Biochemist: The target is a Bacillus protein with a phage integrase N-terminal SAM-like domain, and the binder is a nanobody.

Target sequence: MNFKTWLKNEGKREQTIQVYVRSVRQFMEWLQISHERNWNPDEISAKVIHEWIHHMQTIEKVAKPTINKRIASLKVYWSYLIEQCISQPKNGSFQS

Starting nanobody: EVQLVESGGGLVQAGGSLRLSCVASGISLDDNFLAWYRQPPGNERDWVATIYDGKLTYADSVKGRFTVSRDNAKNTLYLQMNSLEPEDTATYYCWDLESAIWGQGTLVTVSS

The two are predicted to dock like this:
Amino acid sequence: MNFKTWLKNEGKREQTIQVYVRSVRQFMEWLQISHERNWNPDEISAKVIHEWIHHMQTIEKVAKPTINKRIASLKVYWSYLIEQCISQPKNGSFQS
Amino acid sequence: EVQLVESGGGLVQAGGSLRLSCVASGISLDDNFLAWYRQPPGNERDWVATIYDGKLTYADSVKGRFTVSRDNAKNTLYLQMNSLEPEDTATYYCWDLESAIWGQGTLVTVSS
């Protein structure tokens, strides 16, 4: 079950779902450029999150309420990953 | 059940070309944030390329040599790799943001 379907099953409205998905996408776009080499999703840590907050504050000039909403969206996405027993690509259920 | 299956890897000489495929089942690849990653032997994964809503982005190391495309009718993501170099040797994975699912990978070996 993907993230959008999971959010619908949790009773979220379409507009709210779009905010969550957009916020997660924005994080991943930043992560791909900022951590292009030696990318390790298991190291998505408080340090990585603080780096993204700093980038949004200083480079993108995003307002604090918007930053807080984006971080809340990541927490919801992380809850989805845990509930689905989906591990980070380096650990858990990922097979290569 | 969501699955991504990569194929098309193999042994190729430097300067050669290869086309990788990623077939999805259990999800539609339409409107999804999709990416190619690669893991060189003994290293972590590196980002290669992303497609979202018709927008294409590439890692600096592959710009001008690699092209991502999508065939929605076949639910398949492609990676066309040209002018291959030994440094491109890696296991290549496709990845879908919304499912957080990785494929099993397909090995590309570029000989000098």

Where do they meet?

Structural biologist: Mainly along the target helix carrying V24, R25, M28, E29, Q32 and I33, the following loop from E36 to W39, the N-terminus, and helical residues Y77 and Y80. The nanobody uses its CDRs and framework, numbered sequentially here, without an antibody scheme. All structures and binding changes are computed, not measured.

Biochemist: Is the F33W mutant a stronger binder?

Structural biologist: No, it's predicted to be weaker. Binder F33, in CDR1, lies against target R25, M28, E29 and Q32. Tryptophan keeps all but E29, while framework contacts with target I33, N38 and W39 disappear. The larger ring may be hard to accommodate. The starting design remains the parent.

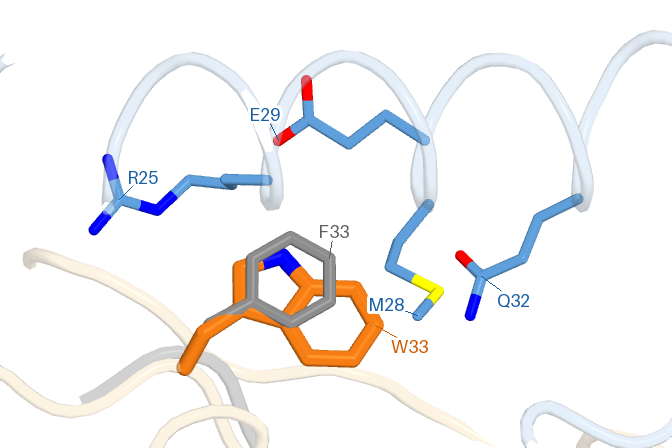
F33W beside target R25, M28, E29 and Q32, with the old side chain gray, the new one orange and target residues blue. Only one of the repeated predictions is pictured each time, with dashes for its possible hydrogen bonds; the description keeps to bonds found in a majority of the models.

Biochemist: I'm deciding whether to order A35I with Y52L. Does it bind better or worse than the parent?

Structural biologist: Far worse, by prediction. Binder A35 in CDR1 only grazes target Q32, and Y52 in CDR2 rests against target R25. The mutant has no reliable docking arrangement. Crowding at 35 or losing the ring beside arginine could each be responsible.

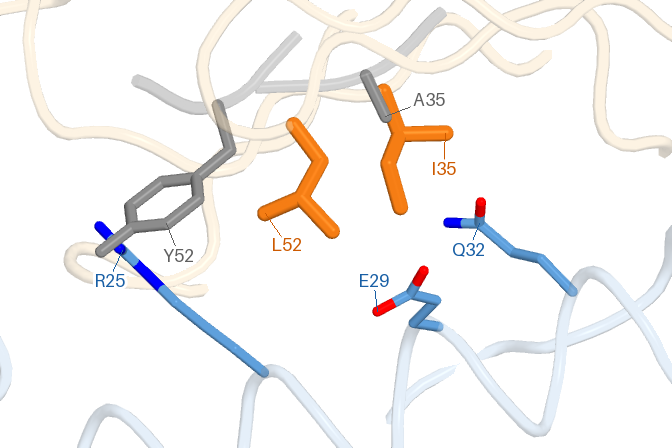
Y52L and A35I, with target R25, E29 and Q32.

Biochemist: Suppose Y52A and L97Y were introduced. What would happen?

Structural biologist: Binding would probably weaken greatly. Besides Y52's contact with target R25, this alters CDR3's L97, which nestles against target V24, R25 and M28 and hydrogen-bonds through its backbone to Y77. The mutant cannot be placed confidently. Alanine may leave a gap, or tyrosine may overfill the leucine's space.

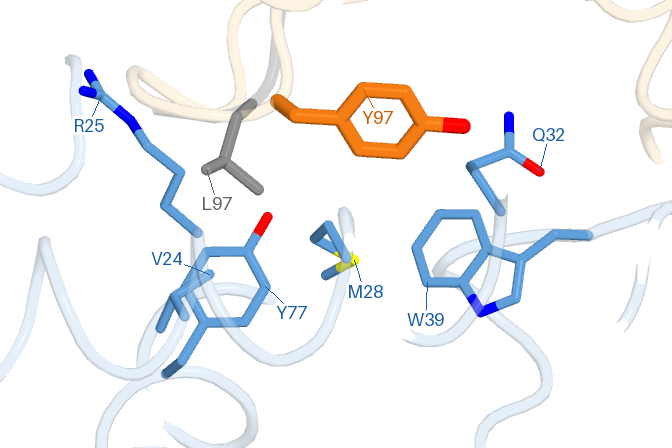
L97Y, with target V24, R25, M28, Q32, W39 and Y77.

Biochemist: Does F33E hurt or help?

Structural biologist: It hurts badly in the prediction, and no dependable complex emerges. Glutamate might seem a partner for target R25, but it removes the ring covering M28 and puts negative charge near E29, both plausible costs.

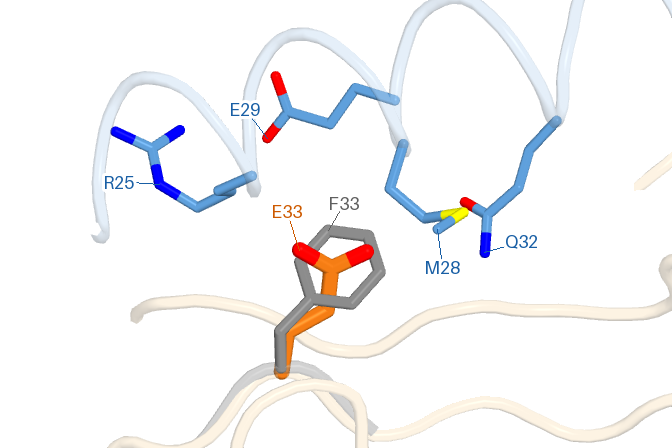
F33E laid onto the parent's pose, with target R25, M28, E29 and Q32.

Biochemist: Is S99W a stronger binder?

Structural biologist: Yes, it's predicted to be stronger. Binder S99 in CDR3 merely brushes target N2, Y80 and I86, whereas tryptophan lies against M1 and N2, probably adding useful buried surface. Elsewhere, binder D31's backbone gains a hydrogen bond to target R25, and binder K55 forms a salt bridge with E29. Binder E98 lets go of target K4, and binder R45's backbone bond moves from target W39 to N38. This mutant becomes the parent.

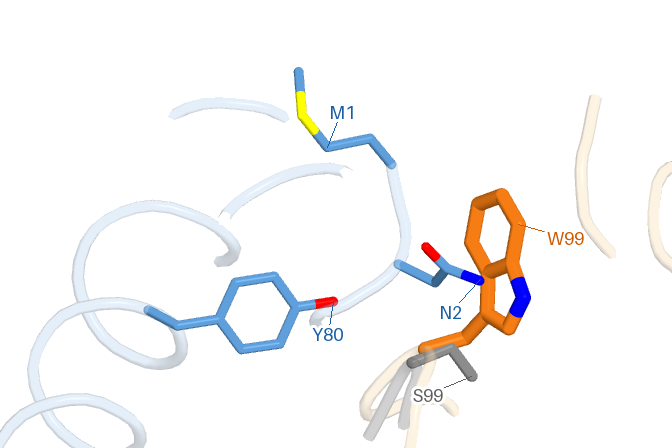
S99W, with target M1, N2 and Y80.

Biochemist: If I order D31E with K55N, should I expect better or worse binding?

Structural biologist: Neither; the prediction is about the same. Both positions, in CDR1 and CDR2, lose steady contact with the target, and binder E98 loses a salt bridge to target R25. Binder Y52 gains a hydrogen bond to R25 and W102 meets target D42, which may compensate. The lost bonds look replaceable, but the parent stays.

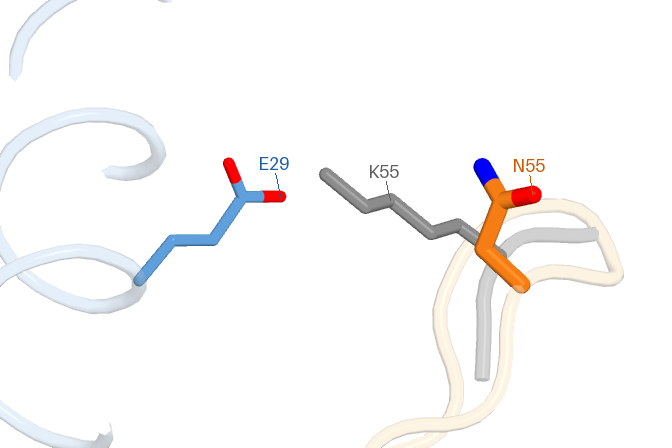
K55N, with target E29.

Biochemist: Suppose we introduce F33Y. What happens?

Structural biologist: Probably little change in binding. Tyrosine preserves the ring's contacts with target R25, M28 and Q32, and adds hydrogen bonds to Q32 and the E29 backbone. Binder R45 loses its bond to target N38. The new bonds may only repay the cost of taking a hydroxyl out of water. The parent keeps phenylalanine.

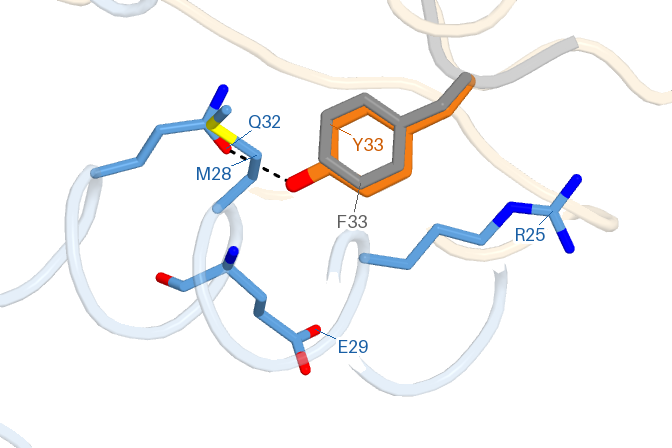
F33Y, with target R25, M28, E29 and Q32.

Biochemist: Does T57R with A100L hurt or help?

Structural biologist: It's predicted to hurt greatly. Binder T57 in CDR2 hardly reaches target E29; arginine makes a salt bridge there and touches I33. A100 in CDR3 skims target Y77, Y80 and L81; leucine presses against Y80, L81 and Q84. But the nanobody shifts, losing Y37's contact with target P41, R45's bond to N38 and K55's bridge to E29. The added bulk, at either position, may displace a better overall fit.

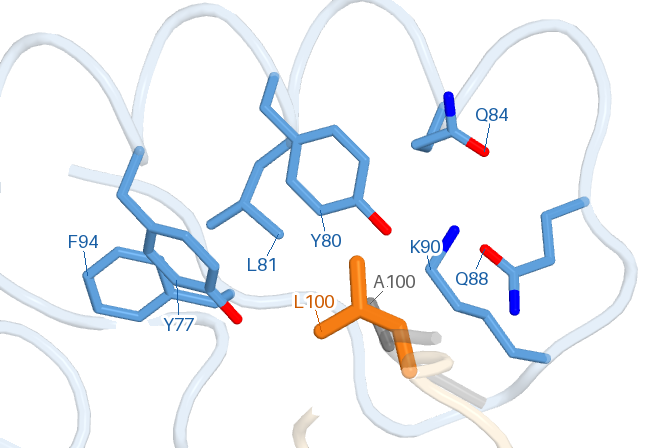
A100L, with target Y77, Y80, L81, Q84, Q88, K90 and F94.

Biochemist: Is G54D with E98D a stronger binder?

Structural biologist: Yes, stronger by prediction. Binder position 54 in CDR2 has no steady target contact before or after. In CDR3, D98 keeps E98's salt bridge to target R25 and its backbone hydrogen bonds to F3 and Y80, while binder R45 loses its bond to target N38. These contacts don't explain the gain. A shorter acid might hold its bridge with less flexibility, but neither substitution can be credited alone. Both join S99W in the new parent.

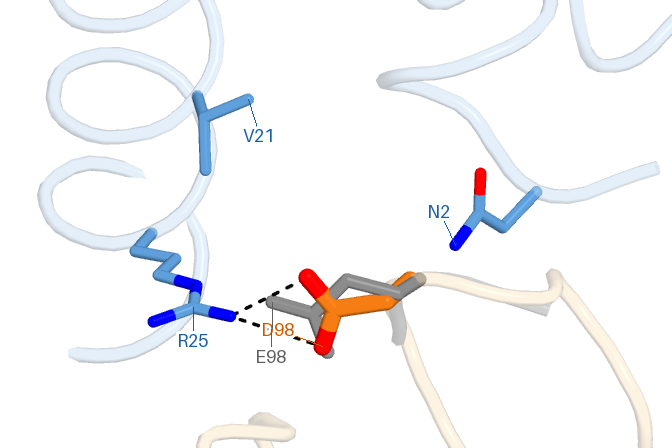
E98D, with target N2, V21 and R25.

Biochemist: Would ordering F33W on this parent give better or worse binding?

Structural biologist: Worse; predicted binding drops. Either ring touches target R25, M28 and Q32, but with tryptophan, binder D31 loses its bond to R25 and binder K55 no longer lies against E29. In both backgrounds, the larger ring seems to unsettle other contacts.

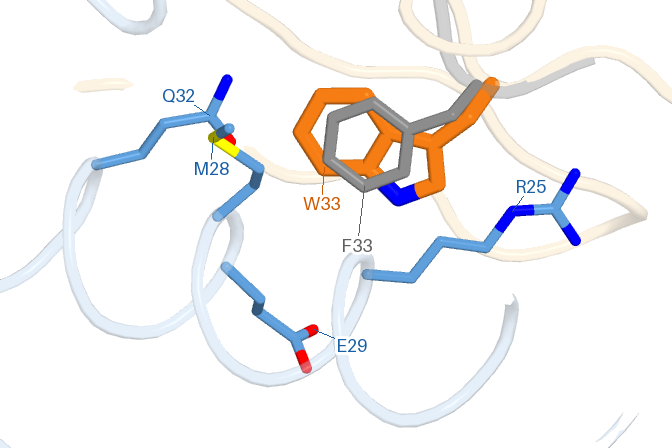
F33W, with target R25, M28, E29 and Q32.

Biochemist: Suppose that position became leucine, F33L. What then?

Structural biologist: Binding would probably weaken sharply. Leucine retains target R25 but loses M28 and Q32. Binder Y52 gains a hydrogen bond to R25, while K55 loses its packing against target E29. Hydrophobicity alone appears insufficient: a flat six-membered ring seems to span this helix surface best.

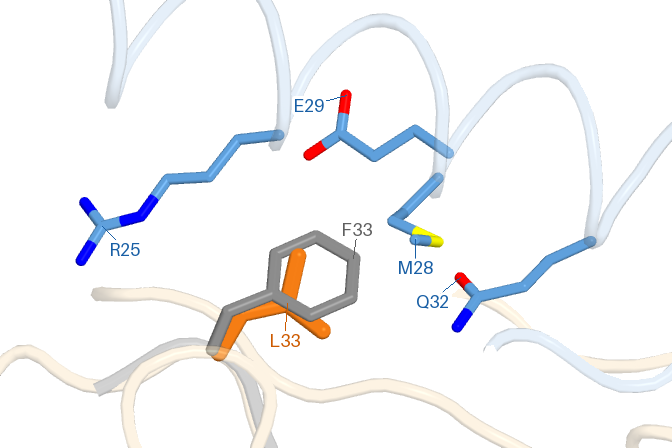
F33L, with target R25, M28, E29 and Q32.

Biochemist: Does A35L with A100S hurt or help?

Structural biologist: It hurts considerably, according to the prediction. Binder L35 reaches target W39, but binder Y37 loses its hydrogen bond to Q32 and binder W47 leaves I33. S100 only grazes target Y80 and L81, no longer reaching Y77. Leucine may crowd the framework contacts, though a polar serine beside hydrophobic residues could also contribute.

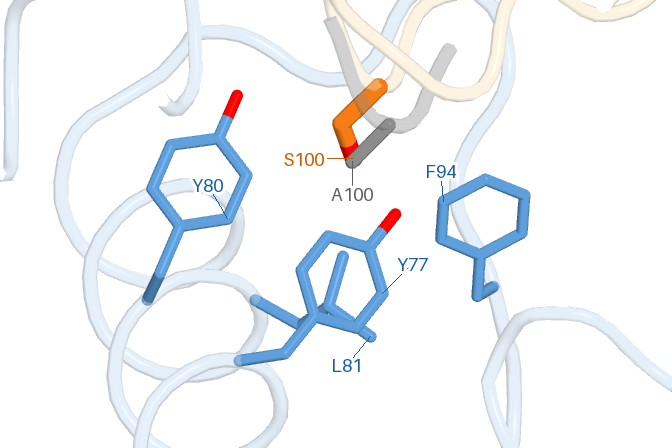
A100S, with target Y77, Y80, L81 and F94.

Biochemist: Is D98N a stronger binder?

Structural biologist: No, it's predicted to be much weaker. Asparagine keeps the backbone bond to target F3, touches N2 and K4, and bonds to K4's backbone, but loses the R25 salt bridge and the Y80 bond. Binder D31, K55 and L97 also lose contacts with target R25, E29 and Y77, respectively. With size nearly unchanged, charge probably matters. Since the D31E/K55N mutant tolerates losing the bridge, the wider rearrangement may be part of the cost.

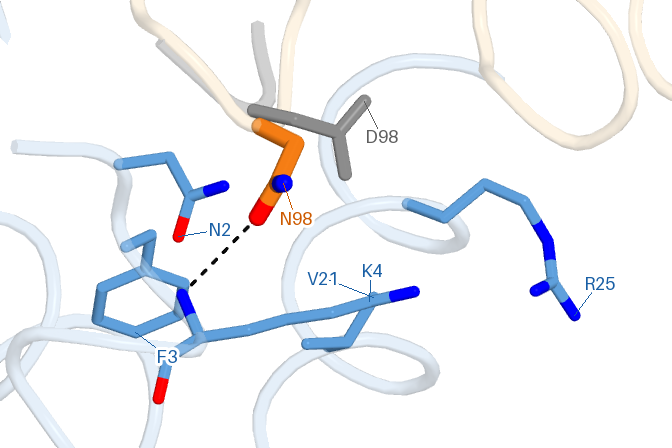
D98N, with target N2, F3, K4, V21 and R25.

Biochemist: I'm considering ordering L97I. Better or worse than the parent?

Structural biologist: Worse, as modelled. Isoleucine still meets target V24 and M28 and keeps the backbone bond to Y77, but no longer packs against that tyrosine. Binder R45 regains its bond to target N38, apparently without making up the difference. Branching closer to the backbone probably fills this hydrophobic patch less well.

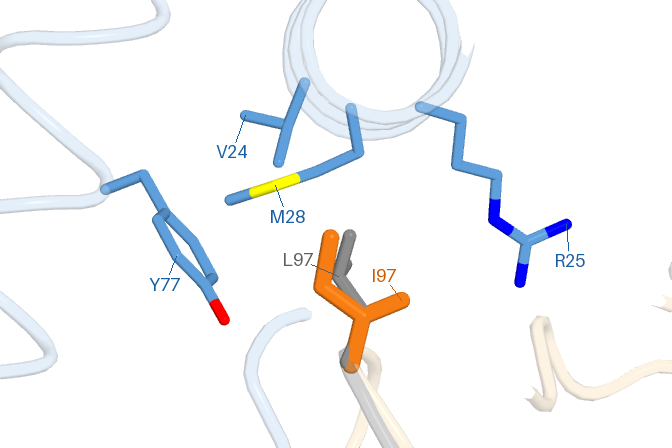
L97I, with target V24, R25, M28 and Y77.

Biochemist: Suppose D53E were introduced. What would happen to binding?

Structural biologist: Probably very little. Binder D53 in CDR2 has no steady target contact, and glutamate just brushes target R25 without forming a salt bridge. Binder R45's bond to target N38 returns. Position 53 seems peripheral, and the parent keeps aspartate.

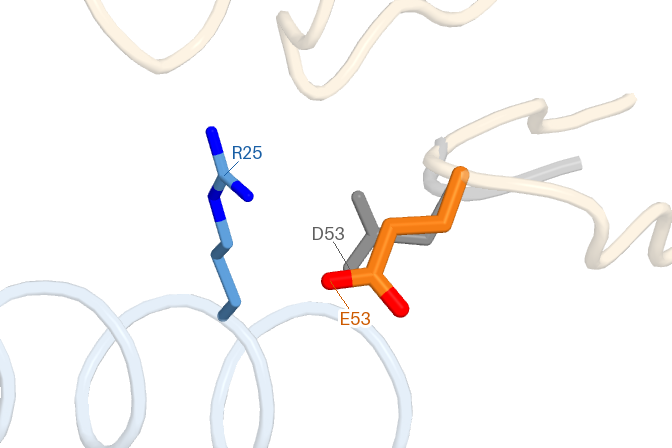
D53E, with target R25.

Biochemist: Does A35K hurt or help?

Structural biologist: It's predicted to hurt severely, leaving no trustworthy bound structure. Lysine puts a long, charged side chain where binder A35 just reaches target Q32. This lone substitution, together with the paired isoleucine and leucine mutants, suggests there is little room here.

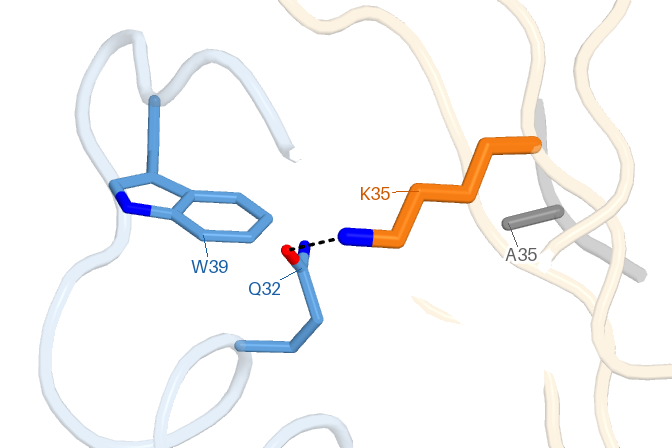
A35K, with target Q32 and W39.

Biochemist: Is T50D with W99L a stronger binder?

Structural biologist: No, it's predicted to be far weaker. In the parent, binder T50 in CDR2 hydrogen-bonds to target Q32, and W99 covers M1 and N2. The mutant settles into no convincing position. Burying an acid near Q32 or shrinking the surface against the N-terminus could each explain that.

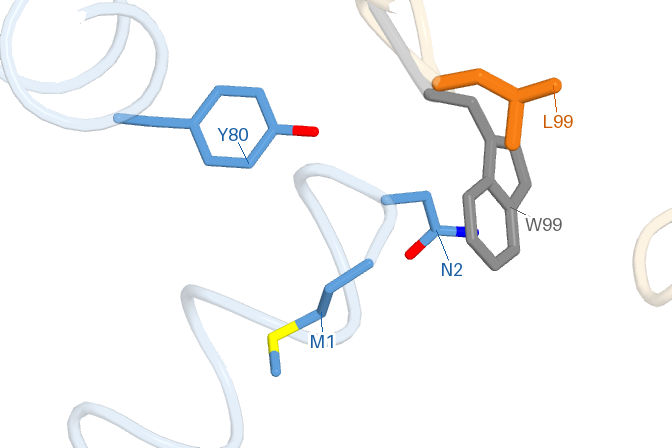
W99L, with target M1, N2 and Y80.

Biochemist: Which design comes out best overall?

Structural biologist: The one carrying G54D, E98D and S99W. It is predicted to bind far better than the starting nanobody, with a confidently modelled interface.

Final sequence: EVQLVESGGGLVQAGGSLRLSCVASGISLDDNFLAWYRQPPGNERDWVATIYDDKLTYADSVKGRFTVSRDNAKNTLYLQMNSLEPEDTATYYCWDLDWAIWGQGTLVTVSS

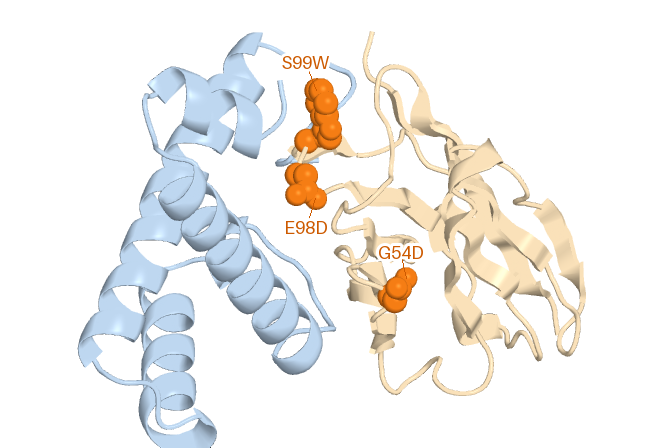
The whole final complex, with the target pale blue, the binder pale orange and side chains that differ from the start as orange spheres.

Biochemist: So what does this target want from a binder?

Structural biologist: The predictions favor a close fit around target R25, M28 and Q32. At binder position 33, that means phenylalanine or tyrosine. In CDR3, they favor leucine at 97 against target V24, M28 and Y77, an acid at 98 facing R25, and tryptophan at 99 over M1 and N2. Aspartate at 98 is preferred, though its gain comes paired with G54D.

Around that core, the best model retains binder Y37 and T50 bonding to target Q32, W47 along Q32, I33 and E36, Y52 against R25, and W95 on M28. None is varied alone, so their individual importance is uncertain. Binder positions 31, 53 and 55 appear more tolerant.

The predictions argue against tryptophan, leucine or glutamate at 33, isoleucine at 97, neutralizing 98 and enlarging A35. Keeping A100 is also prudent, although its substitutions only come in pairs. Extra contacts seem of little use when they disturb the existing fit.